User: The target is a bacterial translation elongation factor-like protein: MAEELIGKVVHYFNKIGVVVVKVEKGSLAVGDKIKFRHGEHEFEQAVESLQIEKEAVDSIKKGKEAGLKVNEAVKEGWEVYKIA
The starting antibody Fv, numbered sequentially along each chain (H: heavy, L: light, target residues unprefixed): VH: EVQLQQSGPELVQPGASVKISCKTSGYTFTNFAMHWVKQSHGKSLEWIGGIYDGYNFISYKQSFKDKATLTVDKSSSTAYMELNSLTSEDSAVYYCATYRFDYWGQGTLVTVSA VL: DILLTQSPAILSVSPGERVSFSCRASQSGGLVVHWFQQRINGSPRLLIEYDSKRPSGIPSRFSGSGSGTDFTLTINSVESEDIADYYCQQMYNDVYTFGSGTKLEIK

The predicted pose of the binder on its target:
């Protein structure tokens, strides 16, 4: 599977299961398949929604942040990959 | 340039409440969020809580859940912290800080007199 | 909640010396650390985020390292303006914790 490092987790709201991802390369869009990784810990999921503030968005590009729901817990600093 | 301007010093009686403001300027937060931090004289920093309005989320350190109430007013770009039932142990400098702690207010001195 | 222990409480060094600040977390778990500087009568200032990244405007003499439970802030060559208190910080389960602090003095 081709993986592209696109950014990192900059915040995680544990009680509501929402991560904030900052895109450092490329883009992130609803419908993408992504992987969260830190050391040997990783998991994949689809991006079902993205939000900036309280507003849904379809995509974000380099330099932007958005919130998205995650299926598993993550922590600040985890890497985010887009999967082909 | 980004600035967080806090309200001025407060001298209050035991048992009273105080509401501290933190007005932001020159900065657009993607998820308008504010942390509040207590520092008693000569002591370390103590996180009180954070309000993350863009995510409808507020978190408090357990010891402050019954002491502090955090709110925001986006139309005025101002965050607030109210401290209730003040005692001498609440005398401290209180700071607001942005989302990633990269900008801090100047601090607000609260003195609870005997 | 996490306990962050900083040691020593006071570091006393001469200008130009290399100094390191220790931060030990009460539990391991892949958490990152952030570091803050607070000069006398000043507000805290973010120095290092995510273990080792310098925010814009932070001099290159500051660096961070470590993992697990042991984290280090280093000043490669101390300058007089570095007289301050230094705090580490972590977030776990939506709660932030600051360390106990280390005071840097210049001889």
């Amino acid at each position: 599977m081709a993986e592209e490092l696109i950014g990192k987790v900059v915040h995680y709201f544990n009680k509501i299961g929402v991560v904030v991802v900052k895109v450092e390369k490329g883009s992130l869009a609803v419908g993408d398949k992504i992987k969260f990784r830190h050391g040997e810990h990783e998991f994949e999921q689809a991006v079902e929604s993205l939000q900036i503030e309280k507003e849904a968005v379809d995509s974000i590009k380099k330099g932007k942040e958005a919130g998205l729901k995650v299926n598993e817990a993550v922590k600040e600093g985890w890497e985010v990959y887009k999967i082909a | 340039e980004v600035q967080l301007q806090q309200s001025g010093p407060e001298l209050v009686q035991p048992g009273a409440s105080v509401k501290i403001s933190c007005k932001t300027s020159g900065y657009t937060f993607t998820n308008f969020a504010m942390h509040w931090v207590k520092q008693s004289h000569g002591k370390s920093l103590e996180w009180i809580g954070g309000i993350y309005d863009g995510y409808n989320f507020i978190s408090y350190k357990q010891s402050f859940k019954d002491k502090a109430t955090l709110t925001v007013d986006k139309s005025s770009s101002t965050a607030y912290m109210e401290l209730n039932s003040l005692t001498s142990e609440d005398s401290a400098v209180y700071y607001c800080a942005t989302y990633r702690f990269d900008y801090w207010g100047q601090g607000t001195l609260v003195t609870v007199s005997a | 909640d996490i306990l962050l222990t900083q040691s020593p409480a006071i570091l006393s060094v001469s200008p130009g010396e290399r100094v390191s600040f220790s931060c030990r977390a009460s539990q391991s778990g892949g958490l990152v650390v952030h570091w803050f500087q607070q000069r006398i009568n000043g507000s805290p200032r973010l120095l290092i985020e995510y273990d080792s990244k310098r925010p814009s405007g932070i001099p290159s003499r500051f660096s961070g390292s470590g993992s697990g439970t042991d984290f280090t802030l280093t000043i490669n060559s101390v300058e007089s303006e570095d007289i301050a208190d230094y705090y580490c910080q972590q977030m776990y389960n939506d709660v932030y914790t600051f360390g106990s602090g280390t005071k840097l003095e210049i001889k």
All structures and binding effects here are computed predictions, not measurements.

Might changing H:tyrosine 99 to phenylalanine be expected to weaken binding?

Expert: No; binding should be similar. Either ring in CDR-H3 rests against His11, suggesting the hydroxyl adds little in this parent, which stays.

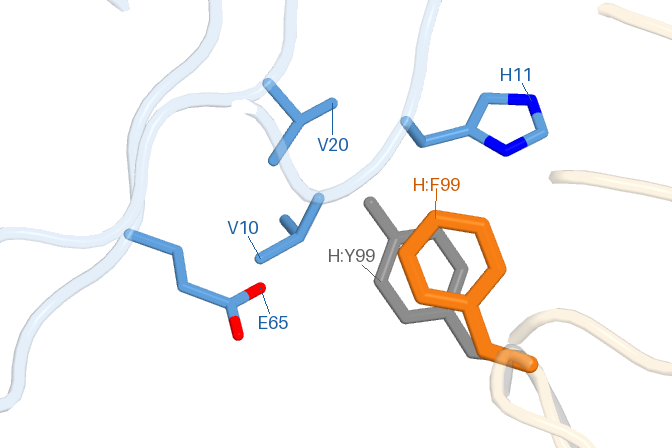
H:tyrosine 99 (gray) to phenylalanine (orange), with target Val10, His11, Val20 and Glu65 (blue). These views use one predicted model apiece and draw its polar contacts as dashes; some don't hold up in repeat predictions, and the text doesn't count them.

User: Is the H:asparagine 31 to phenylalanine variant predicted to bind more strongly?

Expert: No, it appears comparable. This CDR-H1 residue trades a hydrogen bond to the Glu53 backbone for packing against Phe13, Val20 and Glu53, apparently an even exchange. The parent stays.

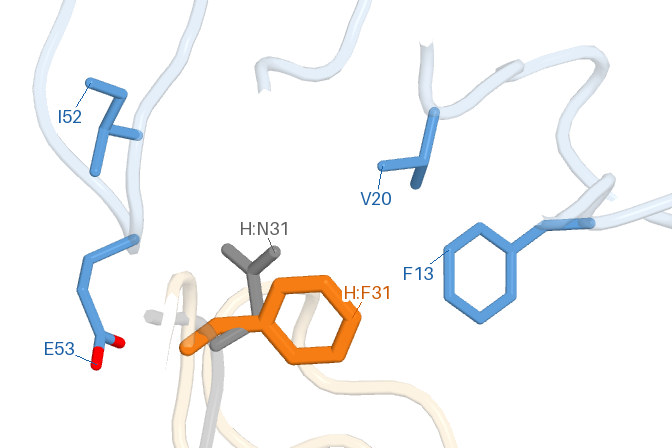
H:asparagine 31 to phenylalanine, with Phe13, Val20, Ile52 and Glu53.

User: Characterise the outcome of L:asparagine 93 to arginine.

Expert: Improved predicted binding, making this the parent. The CDR-L3 asparagine hydrogen-bonds to Asn14, which arginine only grazes, so the benefit may be indirect. H:Tyr99 gains a hydrogen bond to Glu65 and L:Leu31 reaches His38 and Gly77, though L:Asp94 leaves Phe13.

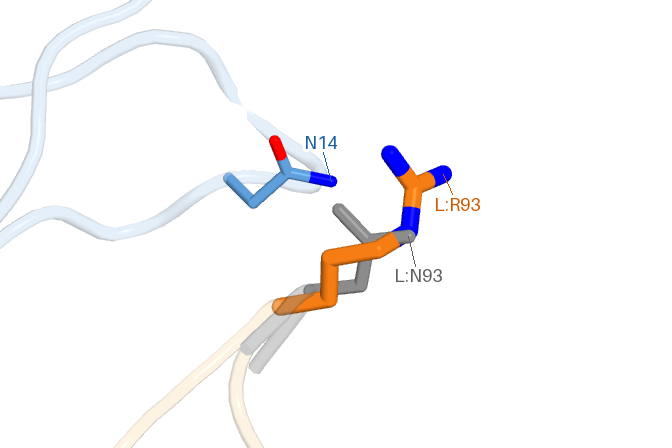
L:asparagine 93 to arginine, with Asn14.

User: What happens to binding with H:tyrosine 55 to threonine?

Expert: It is predicted to fall sharply, so the change is dropped. The CDR-H2 tyrosine covers Phe13, Val18, Val20, Gln51 and Gly67, a largely nonpolar patch. The variant cannot be placed reliably on the target, probably because threonine is too small to cover that surface.

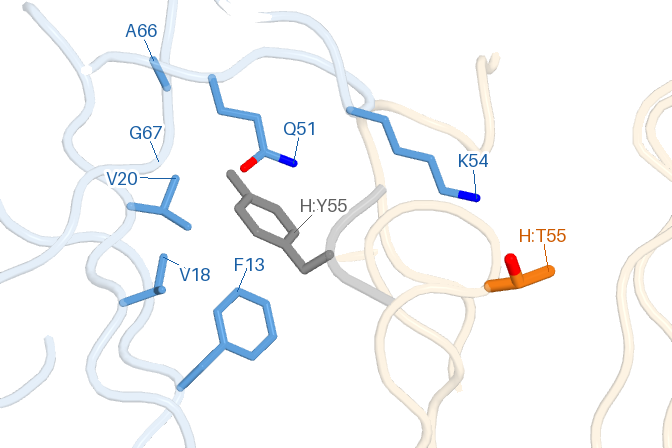
H:tyrosine 55 to threonine, overlaid on the parent's pose, with Phe13, Val18, Val20, Gln51 and Gly67.

User: Does combining H:phenylalanine 29 to serine, H:asparagine 56 to aspartate and L:leucine 31 to alanine disrupt association?

Expert: No, association is predicted to improve, and all three enter the parent. H:Asp56 turns a marginal contact with Lys54 into a salt bridge, while H:Asp53 loses its own bridge to that lysine. H:Ser29 gives up a faint touch on Glu53. L:Ala31 merely brushes Lys75, where leucine lay against His38, Lys75 and Gly77, and the neighbouring L:Gly30 backbone now bonds to His38. No single change can take the credit.

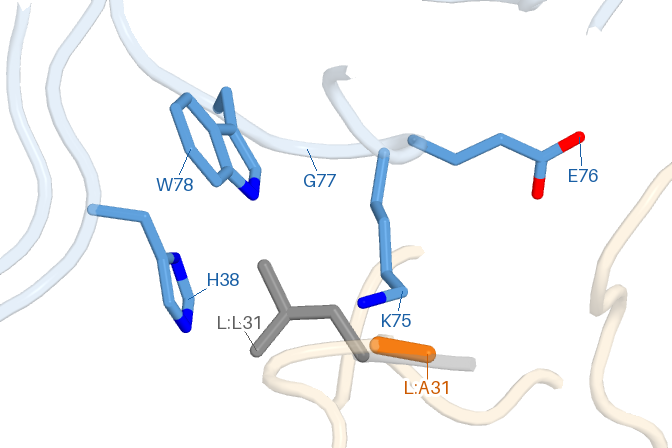
L:leucine 31 to alanine, with His38, Lys75, Glu76, Gly77 and Trp78.

User: Is binding lower or higher after H:threonine 30 to lysine with L:methionine 91 to leucine?

Expert: Higher, by prediction, and both are carried forward. H:Lys30 lies against Glu53, which threonine hardly reached; their opposite charges may help, though no salt bridge appears. L:Leu91 keeps methionine's contact with Glu76 and adds His11, and L:Tyr50 bonds to the Val10 backbone. Either change could be responsible.

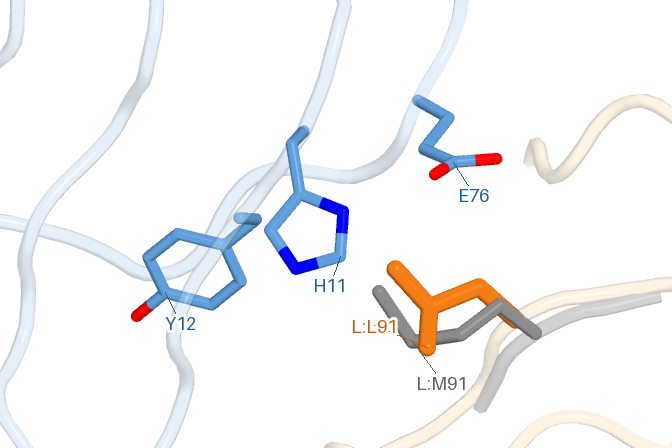
L:methionine 91 to leucine, with His11, Tyr12 and Glu76.

User: Might H:arginine 100 to proline with L:glycine 30 to leucine be expected to bind more poorly?

Expert: Yes, much poorer binding is expected, so the parent stays. Proline loses the arginine's packing on Val10 and salt bridge to Glu65, and H:Tyr99 also releases Glu65. L:Leu30 meets Lys75 but loses glycine's backbone bond to His38. Leaving Glu65 without these partners is a plausible cost, though the changes cannot be separated.

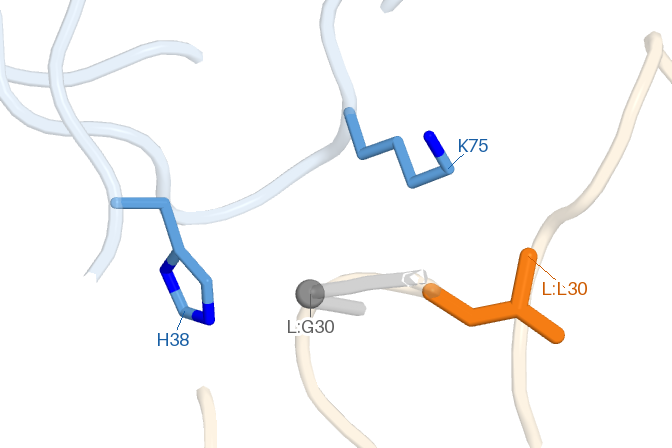
L:glycine 30 to leucine, with His38 and Lys75.

User: Is a design with H:asparagine 31 to glycine, L:leucine 91 to valine and L:aspartate 94 to valine predicted to bind more strongly?

Expert: No, it appears to bind far more weakly and is set aside. No dependable pose emerges. In the parent, H:Asn31 bonds to Glu53 and Glu65, L:Leu91 contacts His11 and Glu76, and L:Asp94 bonds to the backbone of Asn14 and Lys15. Valine cannot replace that carboxylate's bonds, but any of the three could be to blame.

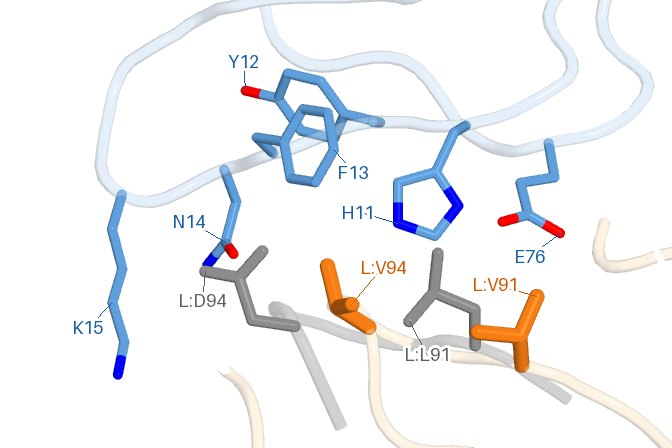
L:aspartate 94 to valine and L:leucine 91 to valine, with His11, Asn14, Lys15 and Glu76.

User: Characterise the outcome of H:glycine 54 to glutamine with L:tyrosine 96 to glutamate.

Expert: Essentially unchanged predicted binding, so neither is kept. H:Gln54, like glycine, only skims Glu53 and Lys54. L:Glu96 loses the tyrosine's hydrogen bonds to His11 and Glu76 and puts negative charge near Glu76. The contacts do not explain why this is tolerated.

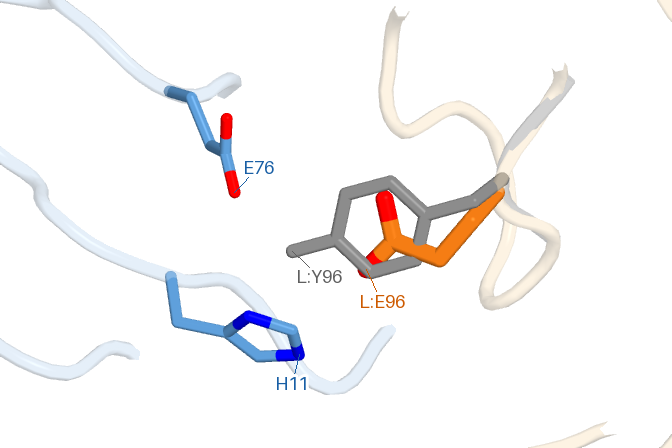
L:tyrosine 96 to glutamate, with His11 and Glu76.

User: What happens with H:phenylalanine 57 to leucine plus L:leucine 91 to glutamine?

Expert: Predicted binding drops steeply, and the parent stays. The CDR-H2 phenylalanine spans Phe13, Lys15 and Ile16, whereas leucine reaches only Phe13. L:Gln91 keeps Glu76 but swaps His11 packing for a bond to the Tyr12 backbone. Lost packing at either site could contribute.

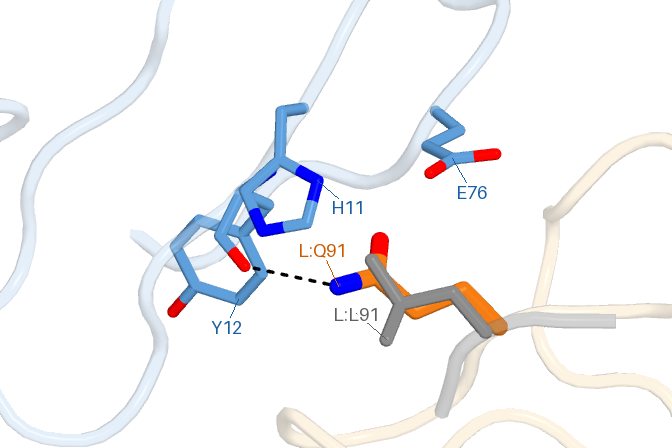
L:leucine 91 to glutamine, with His11, Tyr12 and Glu76.

User: Does L:glycine 29 to threonine disrupt association?

Expert: Yes, weaker association is predicted, so glycine stays. Its backbone hydrogen bond to Lys75 fades to a glancing contact, while L:Val32 loses Gly77 and L:Tyr50 loses Val10. A side chain here may shift how CDR-L1 sits.

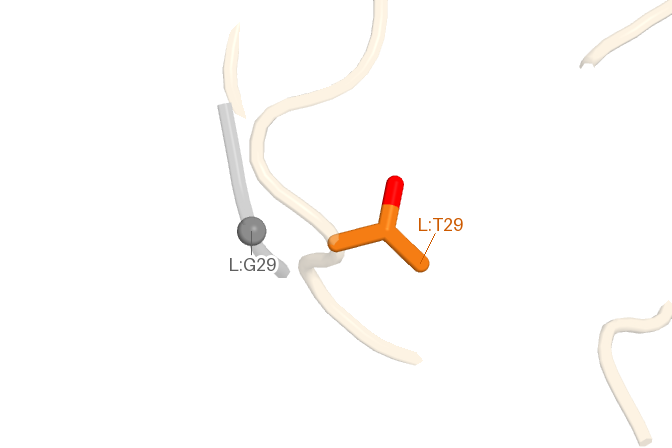
L:glycine 29 to threonine, with the parent overlaid on the new pose and no target residue near enough to draw.

User: Is binding lower or higher after H:asparagine 31 to glutamine?

Expert: Neither; it is predicted to be about the same, and the parent stays. The backbone bond to Glu53 survives and the bond to Glu65 goes. Together with the phenylalanine result, this suggests a tolerant position.

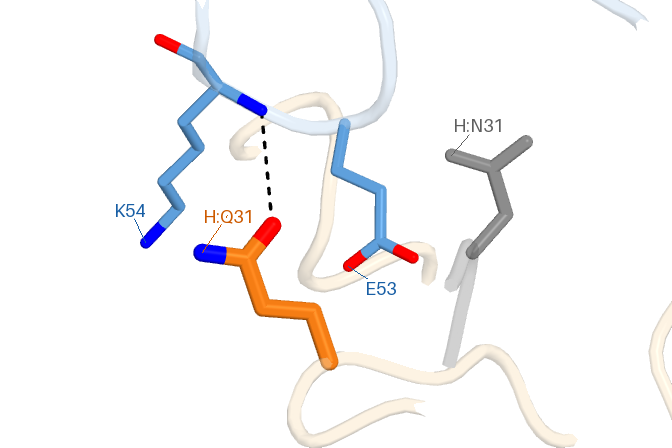
H:asparagine 31 to glutamine, with the parent overlaid on the new pose, beside Glu53 and Lys54.

User: Might L:glycine 29 to phenylalanine be expected to weaken binding?

Expert: Yes, poorer binding is expected, and it is not kept. The backbone bond to Lys75 survives, so losing that bond cannot explain both substitutions here. Both separate L:Val32 from Gly77, hinting that the loop depends on glycine's small size or flexibility.

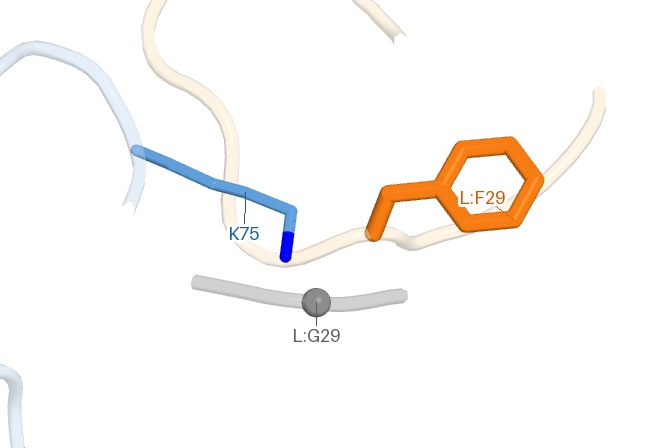
L:glycine 29 to phenylalanine, with Lys75.

User: Is the H:phenylalanine 57 to tyrosine variant predicted to bind more strongly?

Expert: No, it appears to bind much more weakly, so phenylalanine stays. Tyrosine keeps the same packing and adds hydrogen bonds to the backbone of Asn14 and Lys15. However, H:Tyr55 loses Val18 and L:Tyr50 loses Val10. Accommodating the hydroxyl may displace the binder, although these contacts hardly explain so large a drop.

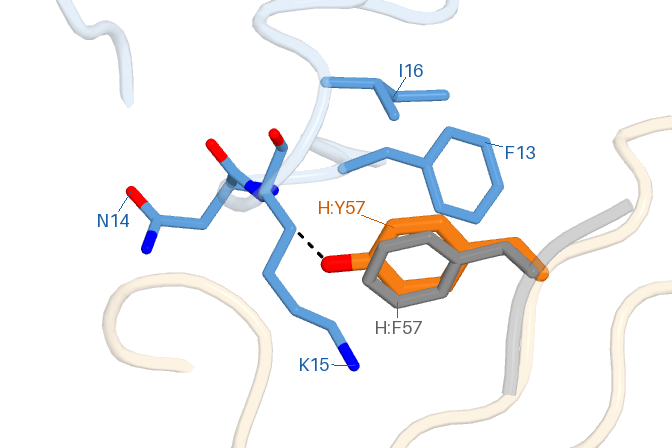
H:phenylalanine 57 to tyrosine, with Phe13, Asn14, Lys15 and Ile16.

User: Characterise the outcome of L:leucine 91 to tyrosine.

Expert: Impaired predicted binding; leucine stays. Tyrosine keeps the His11 and Glu76 contacts, reaches Tyr12, and hydrogen-bonds to His11 and the Tyr12 backbone. Yet L:Val32 loses Gly77 and L:Tyr50 loses its Val10 backbone bond. The bulkier ring may gain its contacts at its neighbours' expense.

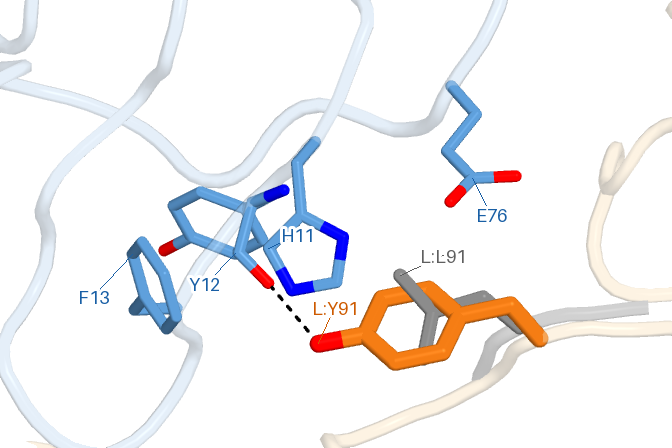
L:leucine 91 to tyrosine, with His11, Tyr12, Phe13 and Glu76.

User: What happens to binding with L:valine 32 to alanine?

Expert: It likely goes up, and this becomes the parent. Valine's packing against Glu76 and Gly77 gives way to a backbone-to-backbone hydrogen bond with Glu76. L:Gly30 also bonds to Trp78, and L:Tyr96 settles against Glu76. The smaller side chain probably lets CDR-L1 approach more closely.

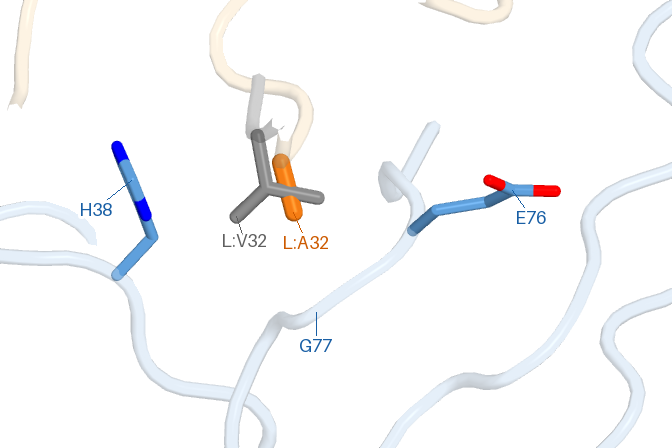
L:valine 32 to alanine, with His38, Glu76 and Gly77.

User: Which design is best overall, and what does this target want?

Expert: The best is this latest parent, with a confidently modelled interface and far better predicted binding than the start: VH: EVQLQQSGPELVQPGASVKISCKTSGYTSKNFAMHWVKQSHGKSLEWIGGIYDGYDFISYKQSFKDKATLTVDKSSSTAYMELNSLTSEDSAVYYCATYRFDYWGQGTLVTVSA VL: DILLTQSPAILSVSPGERVSFSCRASQSGGAAVHWFQQRINGSPRLLIEYDSKRPSGIPSRFSGSGSGTDFTLTINSVESEDIADYYCQQLYRDVYTFGSGTKLEIK

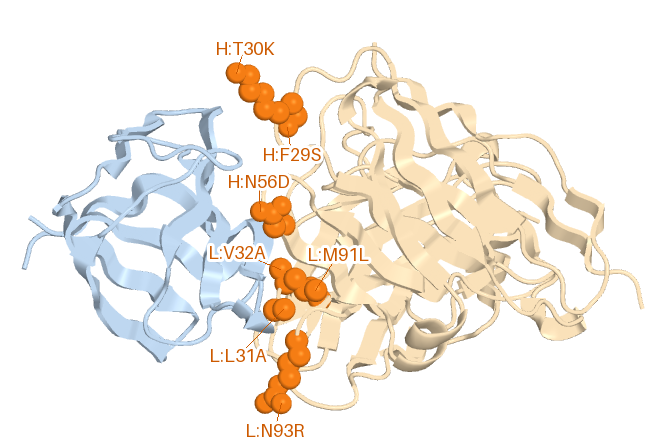
The final complex, with the target pale blue, the binder pale orange and side chains differing from the start as orange spheres.

It carries H:Ser29, H:Lys30, H:Asp56, L:Ala31, L:Ala32, L:Leu91 and L:Arg93. Only L:Ala32 and L:Arg93 are supported by changes made alone.

The predictions favor aromatic cover around Phe13: H:Tyr55 over Val18 and Val20, and H:Phe57 against Lys15 and Ile16. Along Lys75 to Trp78, they favor small CDR-L1 residues, L:Gly29, L:Gly30, L:Ala31 and L:Ala32, which appear to permit backbone hydrogen bonding. Between His11 and Glu76, they favor a medium-sized nonpolar residue, L:Leu91.

With less certainty, since the evidence comes from combined changes, they favor complementary charges: H:Arg100 at Glu65, H:Asp56 at Lys54 and H:Lys30 near Glu53. The same caution applies to L:Asp94 at the backbone of Asn14 and Lys15. H:Asn31 appears to leave room for variation.

They disfavor shrinking H:Tyr55 to threonine, adding a hydroxyl to H:Phe57, giving L:Gly29 a side chain and enlarging L:Leu91 to tyrosine. Extra hydrogen bonds do not ensure better predicted binding when neighbouring contacts are lost.